# Redesigning a minibinder for a DUF6265 protein

The target is a DUF6265 family protein from an unclassified Pedobacter.

Target sequence: MKKYLVFLAIGLSFQISAVAQNKSIKQFSFMLGTWDKKTEKGKLSETWVRTKDGLLGKSYKHSLKGDSILMETVVIKKIDNDFYFCVTGAQEDKTKMVKFKLISFEDKLLMFENKTHDFPQRIVYENKGRDNLFAWIWGVSNGKEGKLEFNYKRRK

Starting binder: MEESEEEKYRKRFVRNLKIALEQLEVLIEHVEEPAGGKDEKLQKLLEEAYEEMKILREMIERGDSIESLKEQYERVRPEVRKLINEYAAVKRKQ

Modelled complex:
Amino acid sequence: MKKYLVFLAIGLSFQISAVAQNKSIKQFSFMLGTWDKKTEKGKLSETWVRTKDGLLGKSYKHSLKGDSILMETVVIKKIDNDFYFCVTGAQEDKTKMVKFKLISFEDKLLMFENKTHDFPQRIVYENKGRDNLFAWIWGVSNGKEGKLEFNYKRRK
Amino acid sequence: MEESEEEKYRKRFVRNLKIALEQLEVLIEHVEEPAGGKDEKLQKLLEEAYEEMKILREMIERGDSIESLKEQYERVRPEVRKLINEYAAVKRKQ
């Protein structure tokens, strides 16, 4: 018996891997919208909108009196063949941009990593249904783990 | 003549530093309620982080040099990190 099927299986494996690495901005669609988390001192919010090249995110801290502070501006975009979570601070100063590379391959979980950053080293967004966005940040220093979790609700 | 380049740089630096302090406060608030007197180690770490932040806020208000502000910020960062790490450890044991 000749073993021609083994050759075909190897070829399909390489093709699938190449396709799996060409992700689209549609995998980020669950993040789109405005999201709120109530706190004792007010509210945290994030807004995510689609742009020509990816997504634009902005995070805010709101006081009980309704005053707001823009804390961070984020661009999610493709650089070469990979997506990056690019944080430039409140005024979008690209000379101070910190990039976190997308390292997850799951539809409901987006994990961005920068191993050289102090904290966080991972920024994660999880799709918990239409109206629920679970975010968490994580990092390790001297063998000690740090993690903080944020449960967001979609603003109607 | 209005502002020198050095004055413009200082204004941007101070504005960015104030925003960084607000971001650190968001992180601390995630531990503040559980640390409210029930876990002595977390409460101590919380107070130490807030104390270093208060010092930095006072230095900003009185117009201390950028170099001094950077040095104090580098004292704040590890205190907040210790707090976050201890909180995560306590949560894992619950």

Every structure and outcome here is a computer prediction, and none has been measured in a lab.

## R15V, E33Y and Y87L

On the binder's first helix, R15 grazes target Q91, and E33 sits near the similarly charged target E40. On its third helix, Y87 rests against target L148.

With all three replaced, the variant is a much poorer predicted binder, so the starting design remains the current lead. V15 still grazes Q91, while neither Y33 nor L87 holds a lasting contact. Losing the aromatic ring against L148 may be the cause, but the effects of the changes cannot be separated.

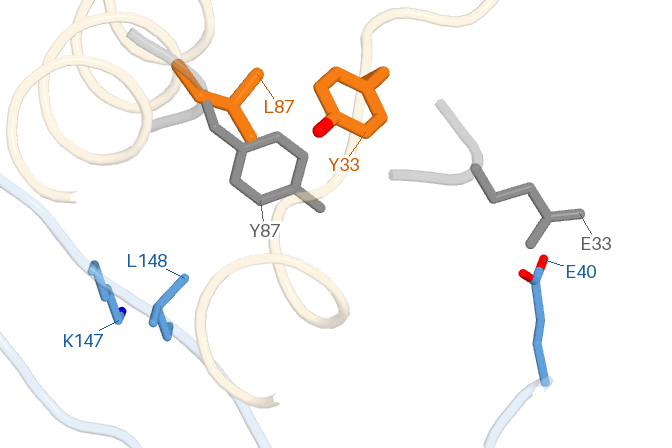
Y87L and E33Y, with old side chains in gray, new ones in orange, and target E40, K147 and L148 in blue. Only one of the repeated predictions is pictured each time, with dashes for its possible hydrogen bonds; a bond that most other predictions lack is treated as absent in the text.

## I84S

Binder I84, on the third helix, nestles against target F119, G146 and L148.

Changing it to serine is predicted to be severely damaging, and isoleucine stays. The binder can no longer be placed reliably on the target. A small polar side chain probably leaves this hydrophobic patch poorly covered.

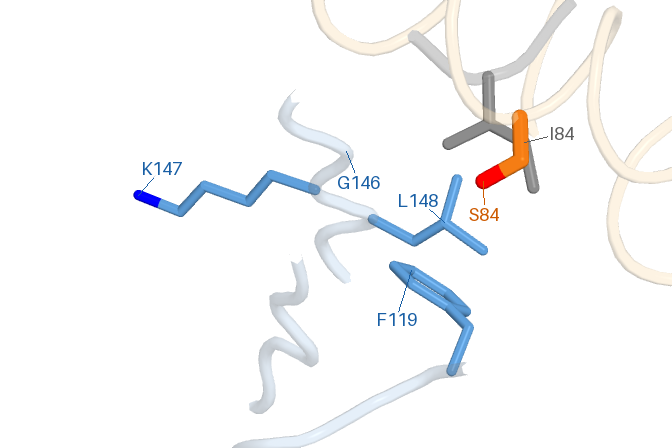
I84S beside target F119, G146, K147 and L148.

## A88T

One helical turn along, binder A88 touches G146 in a strand of the target.

Threonine here makes a much better predicted binder, which becomes the current lead. T88 lies against target E145 and G146 and hydrogen-bonds to the backbone of K147. Elsewhere, binder H30 gains a hydrogen bond to the backbone of target E149, and binder K91 forms a salt bridge with that glutamate. Glycine has no side chain, so it plausibly leaves room for threonine to reach the strand and settle the helix along it.

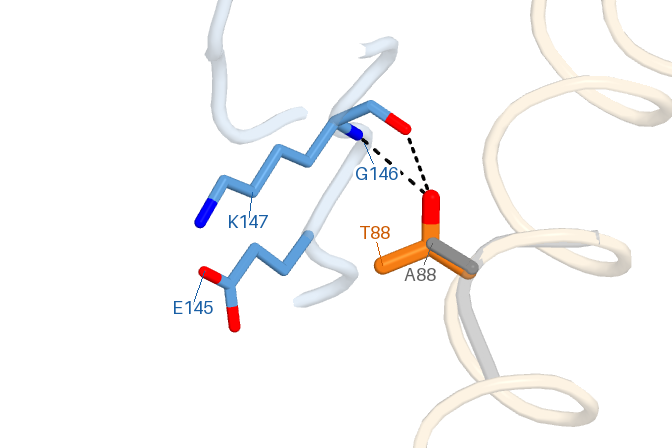
A88T alongside target E145, G146 and K147.

## N16A

In the current lead, N16 on the first helix only brushes target Q91.

Trimming it to alanine is predicted to be tolerated, but brings no gain and is not kept. A16 brushes Q91 too, while binder E29 loses its packing against target K41. The amide seems to add little here.

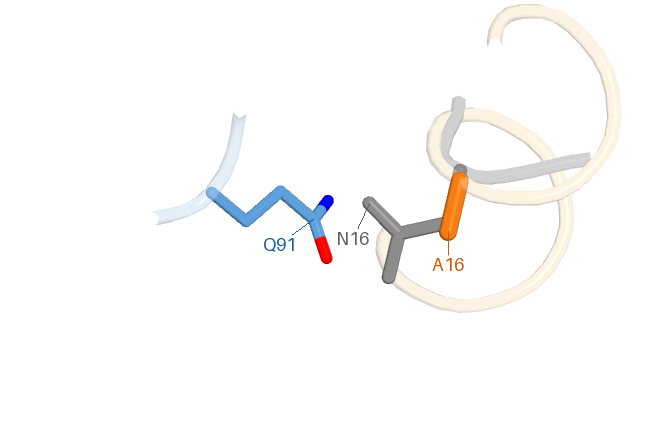
N16A near target Q91.

## E29D, E40P and R92A

Binder E29, on the first helix, forms salt bridges with target K41 and K61. The binder's own E40, on the second, has no regular target partner, and its R92, on the third, pairs with target E145.

Predicted binding hardly moves, and the current lead stands. D29 keeps K41 but loses K61, while P40 and A92 make no stable contact. Binder R15 and N16 now lean on target Q91, and binder E33 comes close to target E40. The lost salt bridges may be worth little, or the other shifts may offset them.

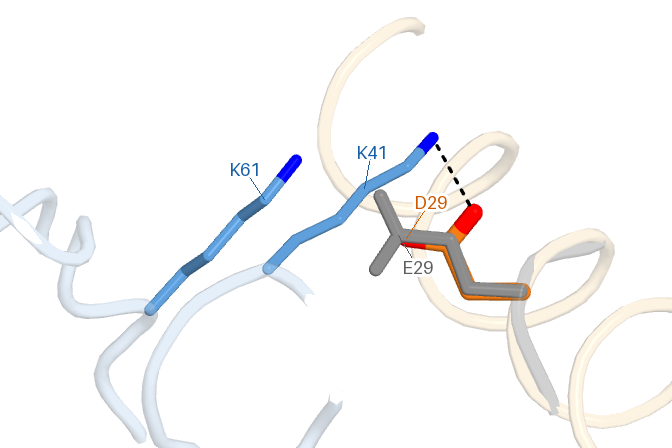
E29D with target K41 and K61.

## H30L

Binder H30, on the first helix, lies across target L148, E149 and F150 and hydrogen-bonds to the E149 backbone.

Leucine is predicted to be advantageous, and it joins T88 in the current lead. L30 gives up E149 but contacts target K37, L148 and F150, while binder R81 stops touching target S141. A nonpolar side chain probably suits the leucine and phenylalanine well enough to outweigh the lost hydrogen bond.

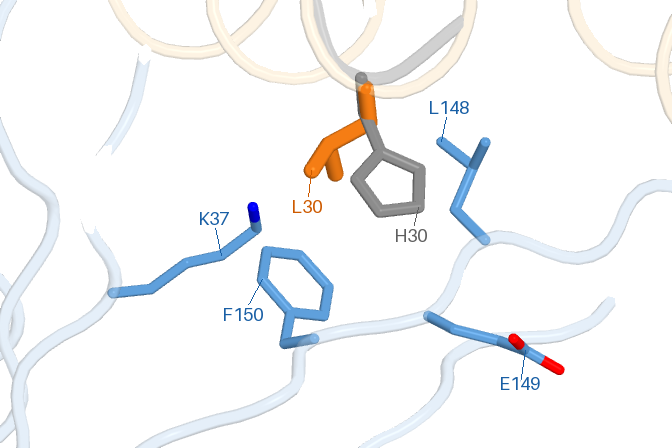
H30L among target K37, L148, E149 and F150.

## Q23K, E29D and Q43D

On the binder's first helix, Q23 touches target M71 and hydrogen-bonds to its backbone, while E29 pairs with target K41. Binder Q43, on the second helix, has no consistent target contact.

The result is a better predicted binder, and all three changes carry forward. K23 preserves the M71 interactions and adds packing and a salt bridge with target E72. D29 pairs with and rests against K41, and D43 stays unengaged. Binder E33 picks up target T39, while it and L30 both lose target K37. The new charge pair is a tempting explanation, but this variant does not isolate it.

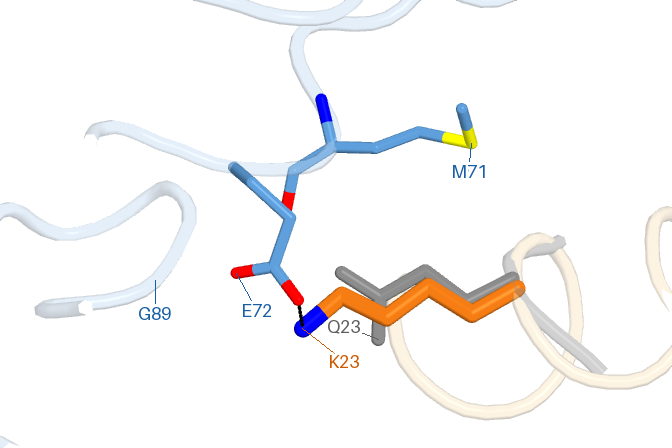
Q23K next to target M71, E72 and G89.

## L45H

Binder L45 sits on the second helix, without a persistent target contact.

Histidine leaves the prediction essentially unchanged and is not adopted. H45 finds no partner either, which likely explains the indifference.

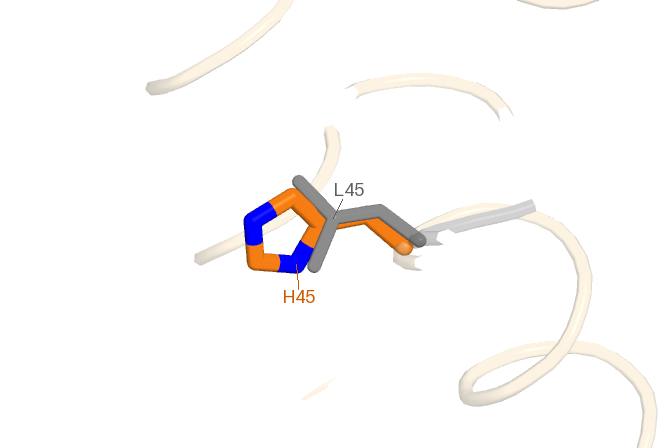
L45H, with no target residue near enough to show.

## I19V

Binder I19, on the first helix, leans on A90 in a target loop.

The valine variant is neither a better nor a poorer predicted binder, so I19 stays. V19 touches target M71 as well as A90, suggesting that a slightly smaller hydrophobic residue can do the same job.

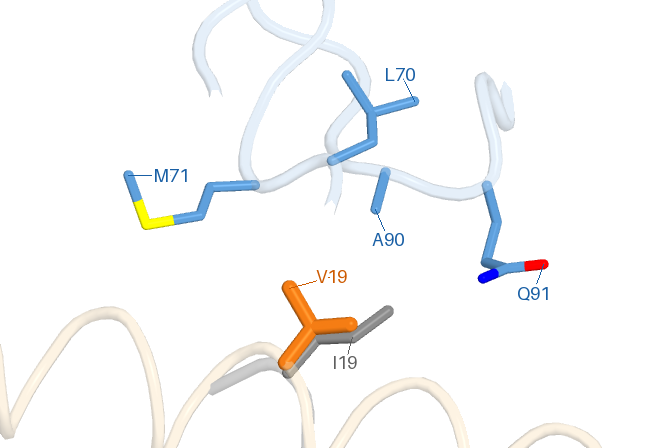
I19V with target L70, M71, A90 and Q91.

## R15K

Binder R15 now rests against target Q91 and hydrogen-bonds to it.

Lysine is predicted to be tolerated, without displacing the current lead. K15 keeps the contact but drops the hydrogen bond, which therefore looks dispensable.

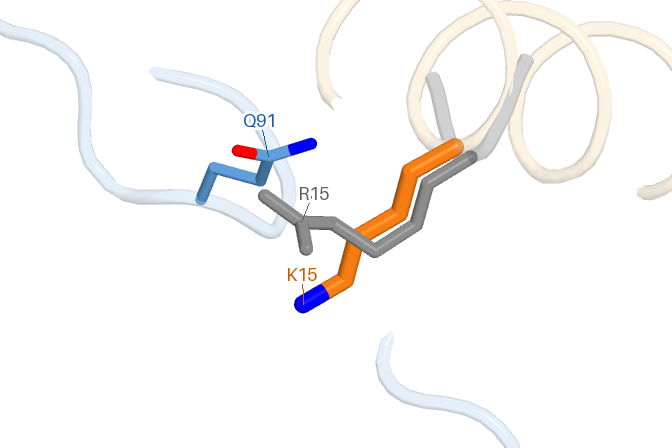
R15K beside target Q91.

## I84V

This change shortens binder I84 by one carbon where it meets target F119, G146 and L148.

Predicted binding holds level, and isoleucine is retained. V84 loses F119 but still covers G146 and L148. A branched, nonpolar side chain apparently fills enough of the patch even at this size.

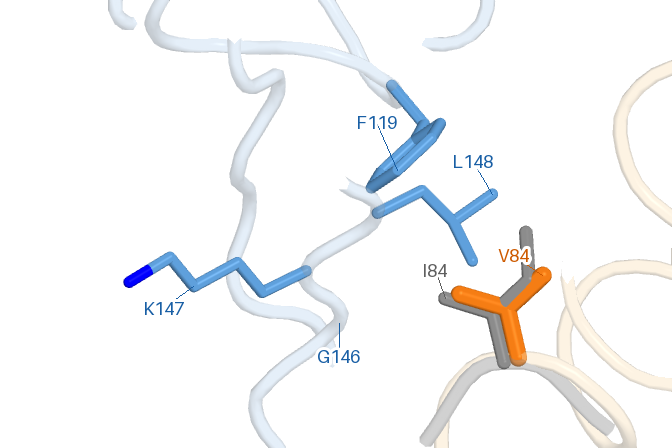
I84V facing target F119, G146, K147 and L148.

## K23E

Binder K23 touches target M71 and E72, hydrogen-bonding to the backbone of the former and forming a salt bridge with the latter. Glutamate reverses its charge.

The reversal is predicted to be tolerated, though it is not carried forward. E23 still touches both residues, but loses the polar interactions and puts a negative charge near E72. The contacts do not explain why this costs so little, and the result cautions against crediting that salt bridge for the earlier gain.

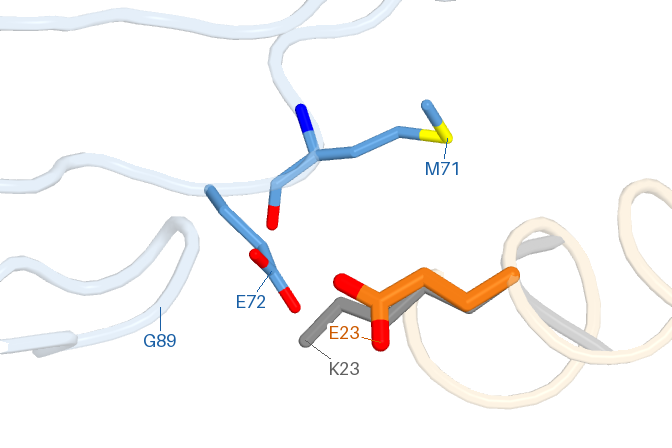
K23E near target M71, E72 and G89.

## N16A, R81L and I84V

Binder N16 now touches and hydrogen-bonds to target Q91. On the binder's third helix, R81 pairs with target D118 and leans on F119, while I84 covers target F119, G146 and L148.

Together the changes are predicted to be neutral, and none is kept. A16 only skims Q91, L81 keeps F119 without the salt bridge, and V84 this time retains all of isoleucine's partners. New hydrogen bonds, from binder R77 to the target F119 backbone and from binder N85 to target S141, may compensate for the losses.

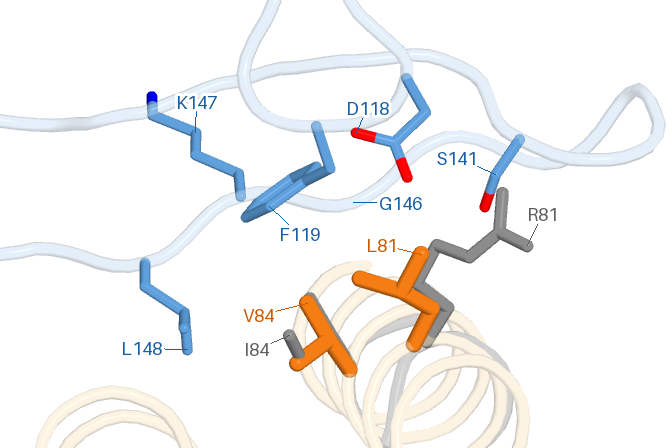
I84V and R81L with target D118, F119, S141, G146 and L148.

## I84D

Here aspartate replaces binder I84, the residue lying against target F119, G146 and L148.

This is a far poorer predicted binder, and it is set aside. No dependable binding arrangement emerges. Burying a charge against a nonpolar surface is costly, which would fit the pattern at this position: valine is accepted, while serine and aspartate are not.

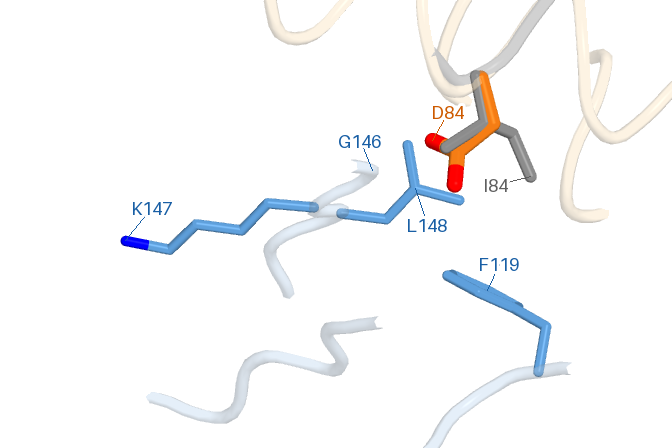
I84D laid onto the current lead's pose, with target F119, G146, K147 and L148.

## V31W

Binder V31, on the first helix, makes only glancing contact with target L148.

Tryptophan is predicted to be highly damaging, so valine stays. W31 makes no sustained target contact. Binder L30 regains target K37, while binder E33 loses target T39 and its hydrogen bond to the target E40 backbone. The bulky ring may disturb how the helices sit together, though the contacts alone do not explain so large a drop.

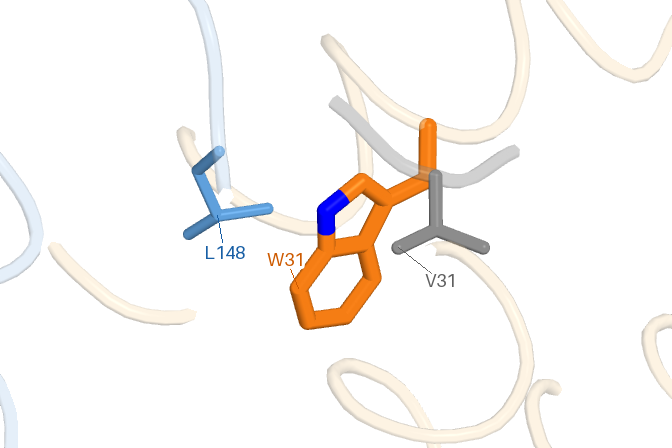
V31W near target L148.

## The final design

The best design carries A88T, H30L, Q23K, E29D and Q43D. It is a much better predicted binder than the start, and its interface is modelled with confidence.

Final binder: MEESEEEKYRKRFVRNLKIALEKLEVLIDLVEEPAGGKDEKLDKLLEEAYEEMKILREMIERGDSIESLKEQYERVRPEVRKLINEYTAVKRKQ

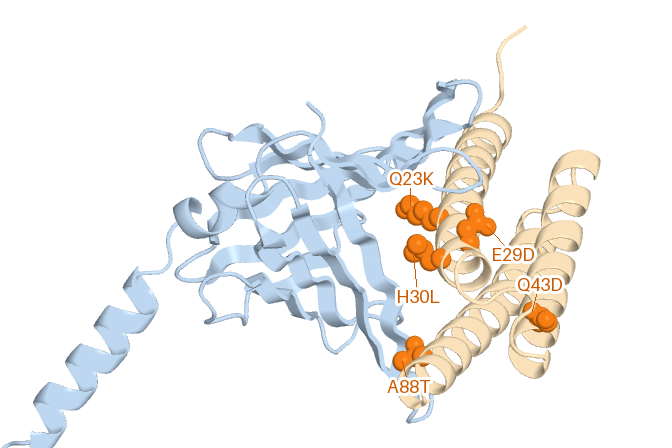
The final complex, with the target in pale blue, the binder in pale orange and side chains that differ from the start as orange spheres.

## What this target wants from a binder

The predictions favor a binder whose first and third helices cover the target strand from E145 to F150, together with nearby F119. Binder position 84 calls for a hydrophobic side chain such as isoleucine or valine. At 88, threonine is strongly preferred to alanine, probably because it can hydrogen-bond to the strand's backbone. At 30, leucine is preferred to histidine against target L148 and F150.

The surrounding positions look more forgiving. Binder K23, D29 and D43 help as a group, with no individual credit established. Changes tried alone at 15, 16, 19, 23 and 45 are predicted to be tolerated, and several salt bridges can go with little apparent cost.

The predictions argue against a small polar or acidic residue at binder position 84 and against tryptophan at 31. Keeping binder Y87 against target L148 also looks prudent, although it was only replaced alongside other changes.